The binder, a nanobody, covered a patch of β-strands and adjoining loops on a secretion system C-terminal sorting domain-containing protein from Bacteroidota. This surface mixed aromatic and aliphatic side chains with a histidine, several charged residues and exposed backbone groups. Nothing here was measured: the structures were computed, and each statement about binding rests on a prediction for the modelled interface.

Target sequence: MVRISIFDLENDLLEQGLSSDHSDNSMLEIYPNPTSSSIRIKNLFSTFEQSAFILYDMTGRVVMKHQIPNGIFTFELDLGMLANGVYQLQIRTANTLQTRKIILEH

Starting nanobody: EVQLQESGGGLVQAGGSLRLSCAASGSDFDGNTMGWYRQAPGKQREVVAVIPDRILRAYVDSVKGRFTISRDNAKNTVYLQMNSLKPEDTAVYYCNVRDEDDPDNEEWGKGTLVTVSS

Computed backbone of the complex, before any changes:
């Protein structure tokens, strides 16, 4: 007898649960991007907890790295003193790591 | 030791604006992160805004779009521009400086009262 087990169906849902990680990524709003000066980062569902924010330039050099108090929903980065180019913003929590490309054109 | 002095609090009608200032003085100003916190009567002290450096600013959601934190390094002063004030913004506002690498190394101001009447 050939049956698709409930285990296999749950594994497929767990692989689509990588979409859940993607959903967590889509719950961050980052705008404007491209930006001419500043960006705003908002967590739509929850506050950032035990979070570090790390900004890298194109060469992989750390431009900024900070720990953030719990309870914050919205962050703003003022990039006005940085050179035009592509940056990578990394948001690290105890349980997650999210990376976003930021395009600065001023 | 860093000493912090807040100013700019007062009574204002809803929809009004205030600008808080916090001047840091002393020979040992070692905090990289400055911020504003507030405590309403009967409530716990809550973060309002922090400014760890010239790039990053962070705000609690209830003040988004209304409050702006800024910093003048030449004057060792942090500011909180508060626009479109609401009665629920009524609280004592405290300035804070904190060493990010040593969280036990922080200082608080004595607070400045903001009262927003309807």
């Amino acid at each position: 007898m050939v049956r698709i087990s409930i285990f296999d169906l749950e594994n497929d849902l767990l692989e689509q649960g990588l979409s859940s990680d993607h959903s967590d990524n889509s719950m961050l709003e980052i705008y404007p991007n491209p930006t001419s000066s500043s960006i705003r980062i908002k967590n739509l569902f929850s506050t950032f907890e035990q979070s570090a924010f790390i900004l890298y330039d194109m060469t992989g050099r750390v431009v900024m790295k900070h720990q953030i108090p719990n309870g914050i929903f919205t962050f703003e980065l003022d990039l006005g003193m940085l050179a035009n180019g592509v940056y990578q913003l990394q948001i690290r929590t105890a349980n997650t790591l999210q990376t976003r490309k930021i395009i600065l054109e001023h | 030791e860093v000493q912090l002095q807040e100013s700019g609090g007062g009574l204002v009608q809803a929809g009004g604006s205030l600008r808080l200032s916090c001047a840091a003085s002393g020979s040992d100003f070692d905090g990289n992160t400055m911020g504003w916190y507030r405590q309403a009567p009967g409530k716990q002290r809550e973060v309002v805004a922090v400014i760890p450096d010239r790039i990053l600013r962070a705000y609690v959601d209830s003040v988004k779009g209304r409050f702006t934190i800024s910093r003048d390094n030449a004057k060792n002063t942090v500011y909180l521009q508060m626009n479109s004030l609401k009665p629920e913004d009524t609280a004592v506002y405290y300035c804070n400086v904190r060493d990010e690498d040593d969280p036990d190394n922080e200082e608080w101001g004595k607070g400045t009262l903001v009262t927003v009447s309807s």

Residues are numbered sequentially along each chain, not by an antibody convention. In the starting model, binder CDR2 ran alongside target T74 to D78, forming backbone hydrogen bonds, and reached across to target M64, H66 and P69. Binder E100 in CDR3 met target H66 and Q67, while framework residues lay against target I72, F73 and T74. All mutations were in the binder. Each variant was built on and compared with the current lead, initially the starting nanobody.

## Variant 1: positions 52 and 54

P52F+R54E, both in CDR2, gave plainly higher predicted affinity than the start. Binder P52 had contacted only target H66, whereas F52 spread across H66, I68, P69 and F75. Binder R54 had rested against target M81, and E54 gave up that contact and merely grazed target D78. An aromatic ring filling a largely nonpolar patch is a plausible source of the gain, although the two mutations were not separated. Both were carried forward in the new lead.

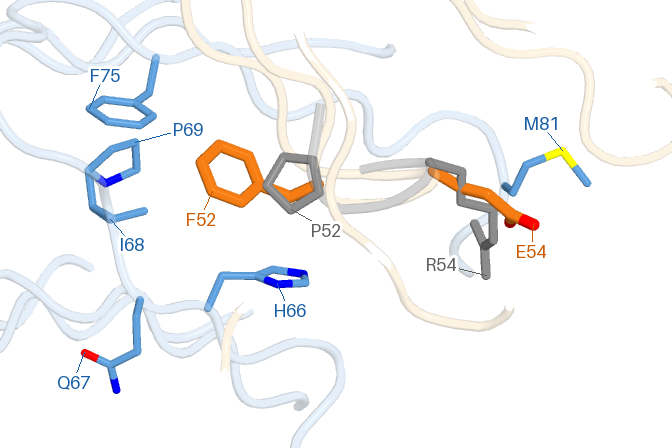
P52F+R54E is shown with target H66, I68, P69, F75 and M81, with old side chains in gray, new ones in orange and target residues in blue. Only one of the repeated predictions is pictured each time, with dashes for its possible hydrogen bonds; a bond that most other predictions lack is treated as absent in the text.

## Variant 2: positions 53 and 56

Predicted affinity was lower with D53P+L56G in CDR2. Proline still touched target H66 but could not make the hydrogen bond that binder D53 had provided. Binder L56 had nestled among target F53, M64, H66, F75 and L77, while glycine only brushed E76 and L77.

The pose shifted as well. Binder F52 moved from target I68 and P69 toward target F53 and L77, binder E54 reached target M64, and binder V47 left target I72. The ring may have been partly filling the space vacated by leucine. Either mutation could have contributed to the decline, and neither was kept.

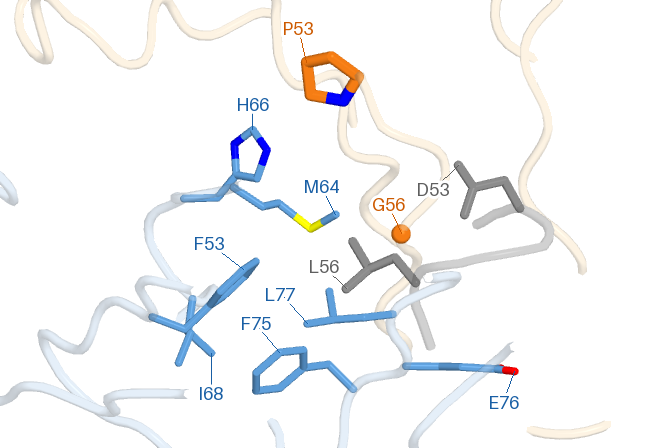
D53P+L56G is shown with target F53, M64, H66, F75 and L77.

## Variant 3: positions 54 and 98

E54K+R98L made predicted affinity much lower, and the complex could no longer be modelled reliably. In the lead, binder E54 in CDR2 had only skimmed target D78, and binder R98 in CDR3 had been similarly marginal at target P69. These contacts did not explain so large a loss, particularly as lysine might have been expected to suit a nearby aspartate. The lead was unchanged.

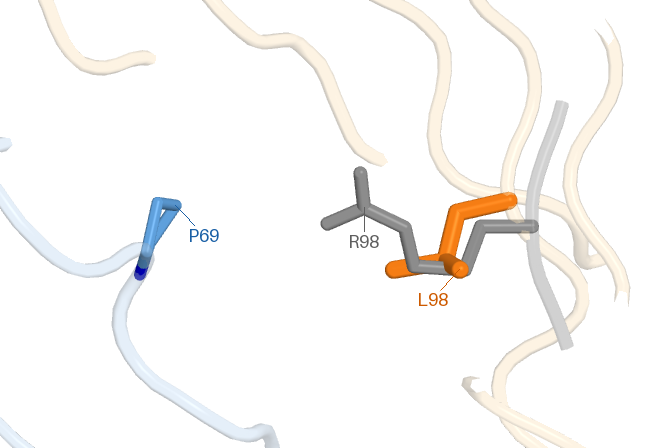
R98L is shown with target P69.

## Variant 4: position 57

The single CDR2 mutation R57I led to far lower predicted affinity, with no dependable binding pose. Binder R57 had formed a backbone hydrogen bond with target E76 and a salt bridge with target D78. Isoleucine could in principle keep the backbone bond, but it offered a branched hydrocarbon to two acidic residues. The result suggested that the charge or long reach of arginine mattered here, and R57 was retained.

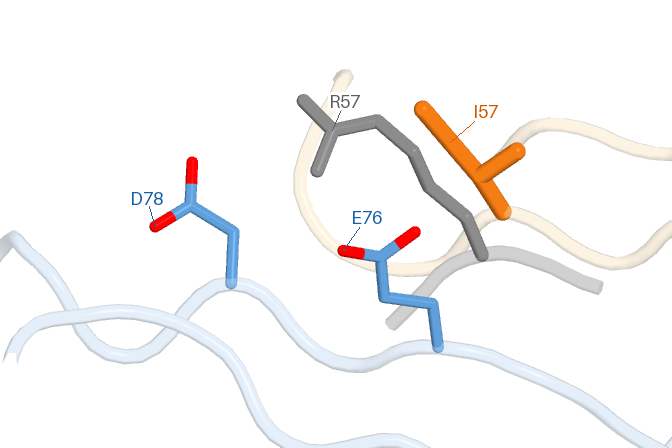
R57I is shown with target E76 and D78.

## Variant 5: positions 57 and 59

With R57L+Y59V, predicted affinity was again far below that of the lead, and the binder's placement was uncertain. Both CDR2 residues had paired with the target backbone, binder R57 at E76 and binder Y59 at T74. Leucine removed the charge that had engaged target D78, and valine replaced a broad ring with a small branched group. The loss fitted a need for arginine at 57, but the share due to Y59V was unknown. The pair was discarded.

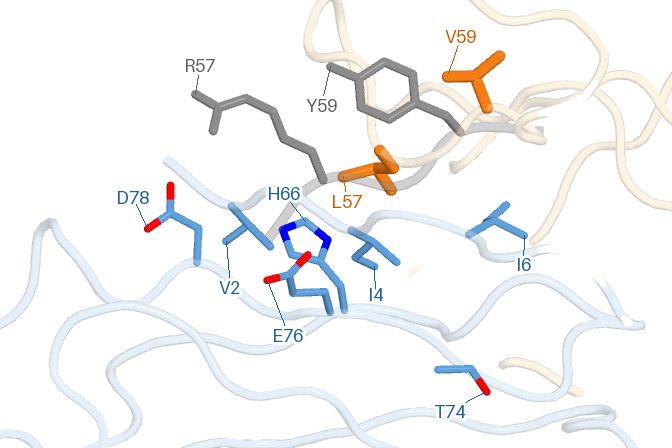
R57L+Y59V is shown with target residues including T74, E76 and D78.

## Variant 6: positions 52 and 57

F52P+R57K produced a large drop in predicted affinity and no trustworthy model of the complex. Restoring proline removed the ring that had covered target H66, I68, P69 and F75. Lysine preserved the positive charge, though without the flat guanidinium group that lets arginine form paired hydrogen bonds to a carboxylate such as target D78. Proline had been compatible with the starting pose, which cast suspicion on lysine, but the starting design also differed at position 54. The lead stood.

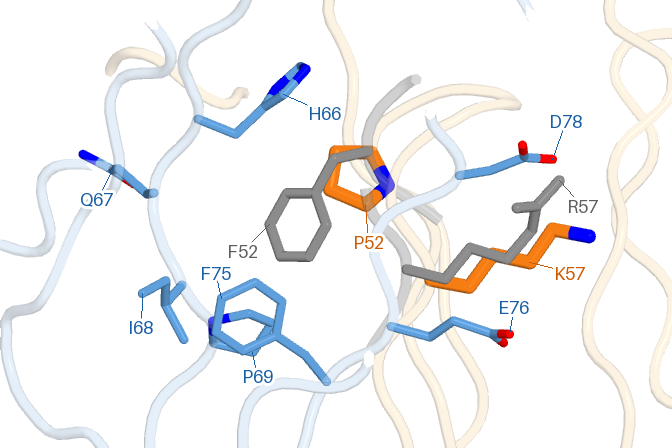
F52P+R57K is shown with target H66, I68, P69, F75, E76 and D78.

## Variant 7: positions 52 and 55

Predicted affinity was sharply lower for F52W+I55L, which yielded no reliable pose. Tryptophan may have been too large for the space that binder F52 occupied between target H66, I68, P69 and F75. Binder I55, also in CDR2, had lain against target M64 and L77 while its backbone bonded to target D78. Leucine kept the nonpolar character but moved the branch point, possibly altering that fit. The cause could not be assigned, and both mutations were dropped.

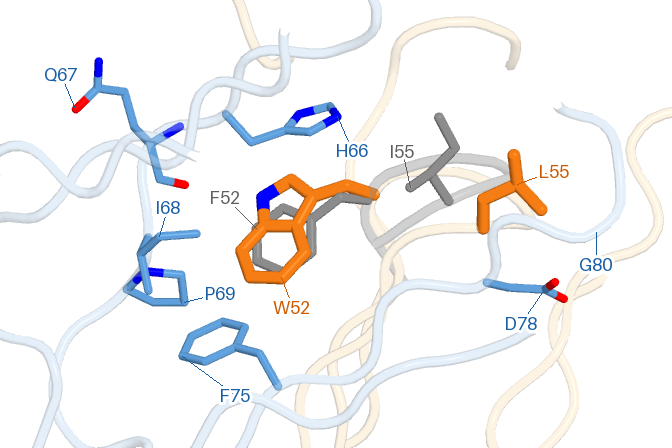
F52W+I55L is overlaid on the lead's pose, with target H66, I68, P69, F75 and D78.

## Variant 8: positions 55 and 57

I55L+R57Y also had much lower predicted affinity, and its docking was unresolved. The mutations fell on binder residues whose backbones had bonded to target D78 and E76, respectively. Tyrosine can donate a hydrogen bond but cannot replace arginine's salt bridge to D78. Since a change at 57 alone had already caused a loss of this size, the variant said little about leucine at 55. It was not carried forward.

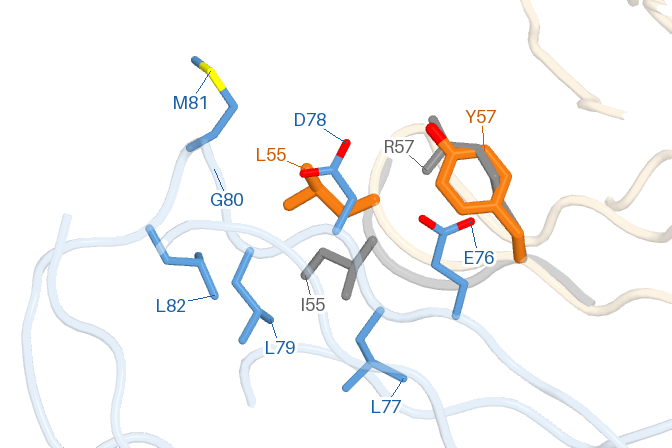
I55L+R57Y is overlaid on the lead's pose, with target E76, L77, D78, M81 and L82.

## Variant 9: positions 52 and 57

For F52P+R57T, predicted affinity fell steeply and no credible pose emerged. The variant lacked the aromatic ring over target H66, I68, P69 and F75, and placed a short, neutral side chain where arginine had reached target D78. Threonine favors β-strands and is polar, but those properties were not enough in this combination. The lead kept F52 and R57.

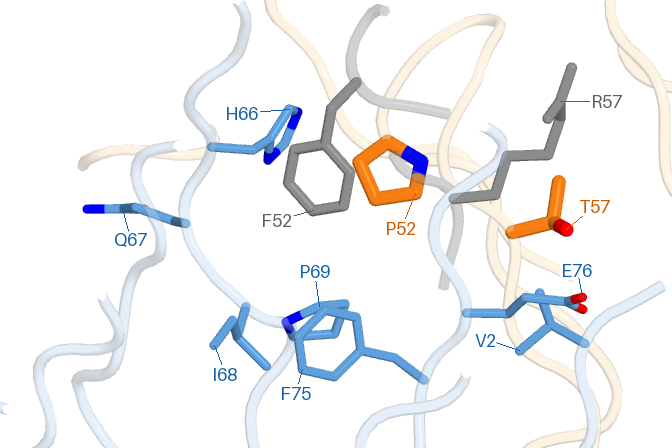
F52P+R57T is shown with target residues including H66, I68, P69, F75 and E76.

## Variant 10: position 56

L56V alone left predicted affinity far lower, with the binding mode undetermined. Binder L56 had reached into the cluster of target F53, M64, H66, F75 and L77. Valine is also hydrophobic, but it is one carbon shorter and branches next to the backbone, so it probably could not fill this site. The earlier loss with glycine agreed with that reading, though the contacts did not explain why that double mutant had fared less badly. Leucine was retained.

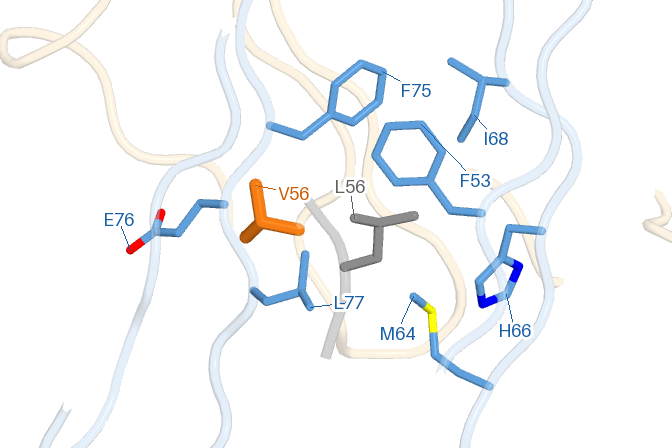
L56V is overlaid on the lead's pose, with target F53, M64, H66, F75 and L77.

## Variant 11: positions 52 and 58

F52V+A58G, both in CDR2, gave higher predicted affinity than the current lead. Binder V52 kept contact with target H66 and P69 but lost I68 and F75. Binder A58 had sat against target I72 and F75, whereas G58 only lightly met I72, T74 and F75. The hydrogen bond from binder D53 to target H66 disappeared, as did the contact between binder L56 and target M64.

These losses did not account for an improvement. Glycine may have let the binder strand settle more comfortably against the target, but it was not tested alone. The variant became the lead, with R54E retained.

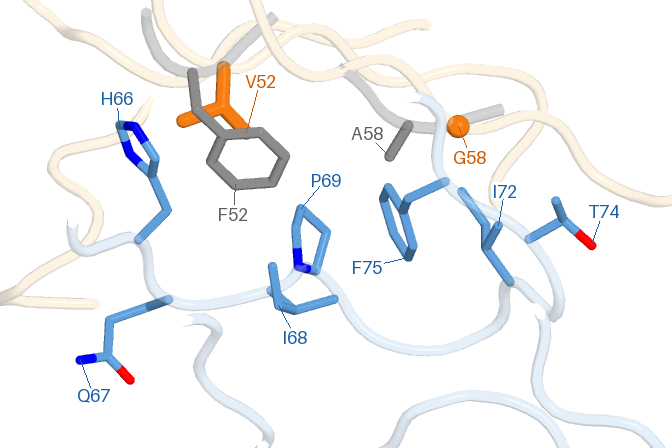
F52V+A58G is shown with target H66, I68, P69, I72, T74 and F75.

## Variant 12: positions 59 and 100

Y59W+E100S resulted in much lower predicted affinity. In this lead, binder Y59 had only grazed target I72 and T74. W59 contacted target R40, T74 and E76 and formed a backbone hydrogen bond with T74, and binder I55 additionally reached target H66.

In CDR3, however, binder E100 had hydrogen-bonded to target H66 and to the backbone of Q67. The shorter serine lost both interactions and simply rested against Q67. Loss of this polar anchor was the more evident explanation, although tryptophan may have carried its own cost. Neither mutation was kept.

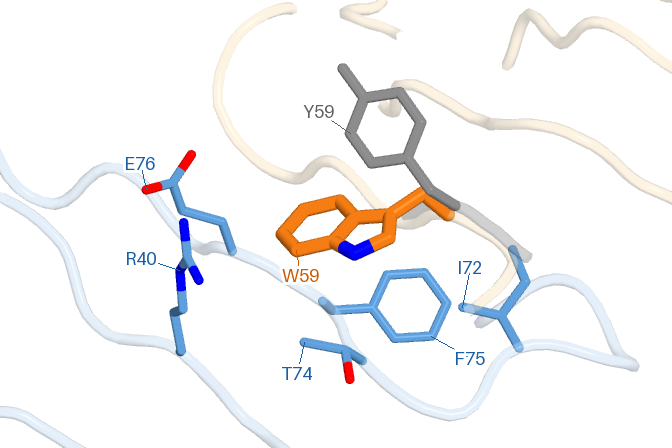
Y59W is shown with target R40, I72, T74, F75 and E76.

## Variant 13: positions 33 and 52

Predicted affinity was higher with T33P+V52F. The returning phenylalanine added target I68 and F75 to the H66 and P69 contacts made by valine. Binder D53 regained its hydrogen bond to target H66 and binder L56 again met target M64, although binder V50 drew away from target P69. Position 33 in CDR1 stayed peripheral, with threonine skimming target P69 and proline skimming H66.

The contacts pointed toward F52, but proline could also have helped by stiffening CDR1. Both joined R54E and A58G in the new lead.

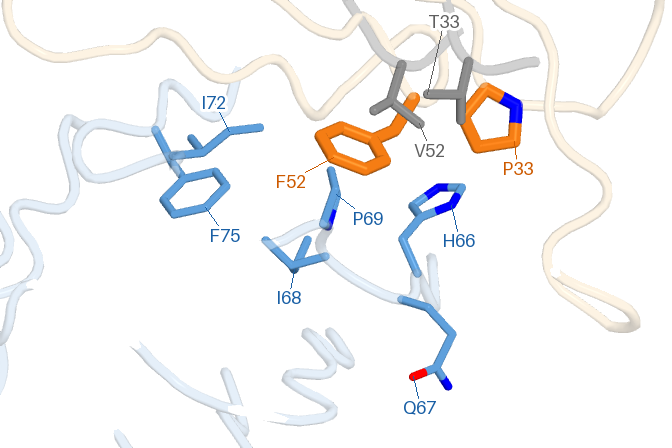
T33P+V52F is shown with target H66, I68, P69, I72 and F75.

## Variant 14: position 53

D53Y lowered predicted affinity. Binder D53 had lain against target H66 and hydrogen-bonded to it, while tyrosine found no consistent partner on the target. Binder L56 also lost target M64, and binder V50 regained target P69. This single mutation suggested that a compact carboxylate suited the histidine better than a bulky ring, in line with the earlier decline when proline occupied the position. Aspartate stayed.

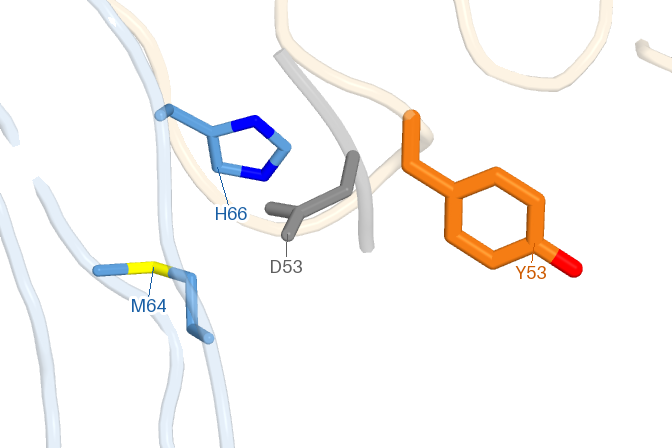
D53Y is shown with target M64 and H66.

## Variant 15: position 52

The lead's predicted affinity was not matched by F52L, which came out plainly lower. Leucine contacted only target H66, giving up I68, P69 and F75, and a renewed contact between binder V50 and target P69 evidently did not compensate. This comparison isolated position 52 and suggested that the flat ring covered the patch better than an aliphatic chain. It also hinted that the earlier gain with F52V+A58G owed more to glycine than to valine. F52 was kept.

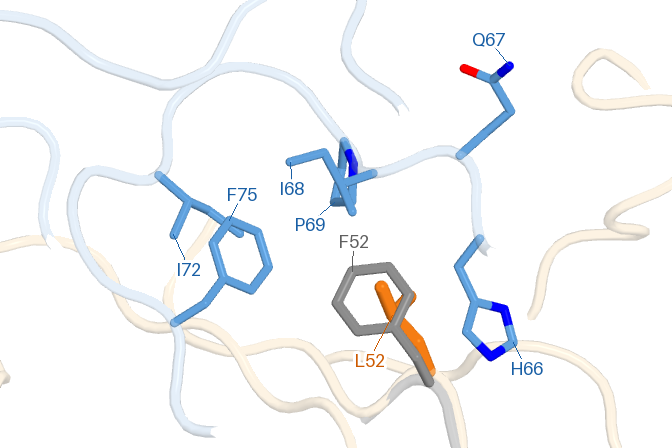
F52L is shown with target H66, I68, P69 and F75.

## Variant 16: position 55

I55M raised predicted affinity. Like isoleucine, methionine contacted target M64 and kept the backbone hydrogen bond to target D78. It exchanged contact with target L77 for contacts with D78 and L82, and binder Y59 came to lie against target E76. The longer, unbranched side chain probably helped by extending to the nonpolar loop residue L82 without disrupting strand pairing. This variant became the lead.

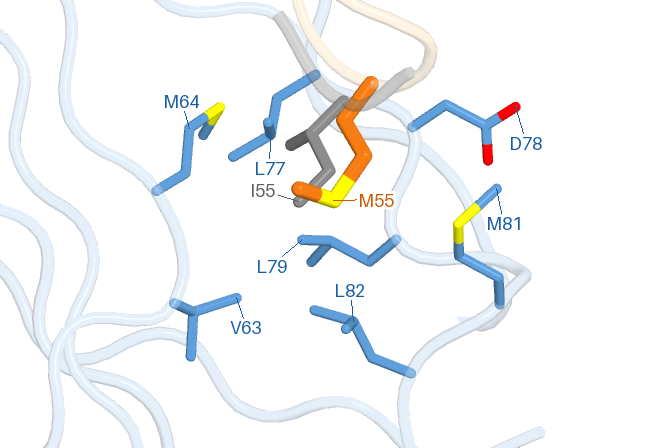
I55M is shown with target M64, L77, D78, M81 and L82.

## Variant 17: positions 50 and 59

With V50T+Y59M in CDR2, predicted affinity was far lower and the binder could not be placed with any certainty. Binder V50 had been in only slight contact with target P69 and I72, and threonine introduced a hydroxyl beside these nonpolar residues. Binder Y59 had made backbone hydrogen bonds with target F73 and T74 and leaned against E76. Flexible methionine may have supported that strand less well, but the two effects were not separated. The lead was unchanged.

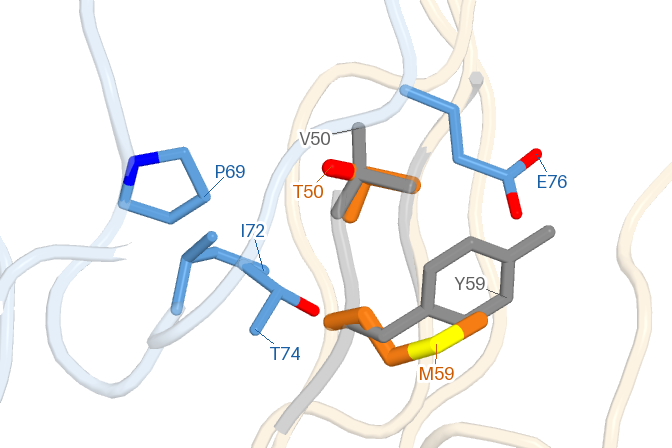
V50T+Y59M is overlaid on the lead's pose, with target P69, I72, T74 and E76.

## The final design

The best design overall was variant 16, which differed from the start by T33P+P52F+R54E+I55M+A58G. Its predicted affinity was far higher than that of the starting nanobody, and its interface was modelled with confidence.

Final sequence: EVQLQESGGGLVQAGGSLRLSCAASGSDFDGNPMGWYRQAPGKQREVVAVIFDEMLRGYVDSVKGRFTISRDNAKNTVYLQMNSLKPEDTAVYYCNVRDEDDPDNEEWGKGTLVTVSS

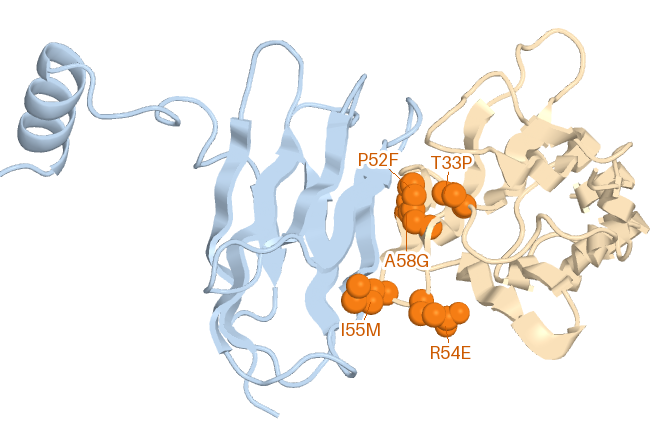
The whole final complex is shown with the target in pale blue, the binder in pale orange and the side chains that differ from the start as orange spheres.

## What the predictions favored

The predictions favored a CDR2 that paired with the target backbone from F73 to D78, through binder positions 55, 57 and 59, and filled the neighboring hydrophobic surface with closely fitting side chains. Single mutations supported phenylalanine at 52 over target H66, I68, P69 and F75, methionine at 55 reaching target M64 and L82, and leucine at 56 among target F53, M64, F75 and L77. Hydrophobicity alone did not suffice, since leucine at 52 and valine at 56 each lowered predicted affinity.

The polar preferences were for acidic residues at binder 53 and 100, both hydrogen-bonded to target H66, and for arginine at 57 near target E76 and D78. Every variant lacking R57 fared far worse, although only R57I was tested alone and the final model retained the backbone bond to E76 without the salt bridge to D78. Support for E100, Y59, P33, E54 and G58 came only from paired mutations and was less certain.

The changes to avoid, on these predictions, were shortening L56, replacing R57, trading the acidic partners of target H66 for neutral residues, and exchanging F52 for leucine.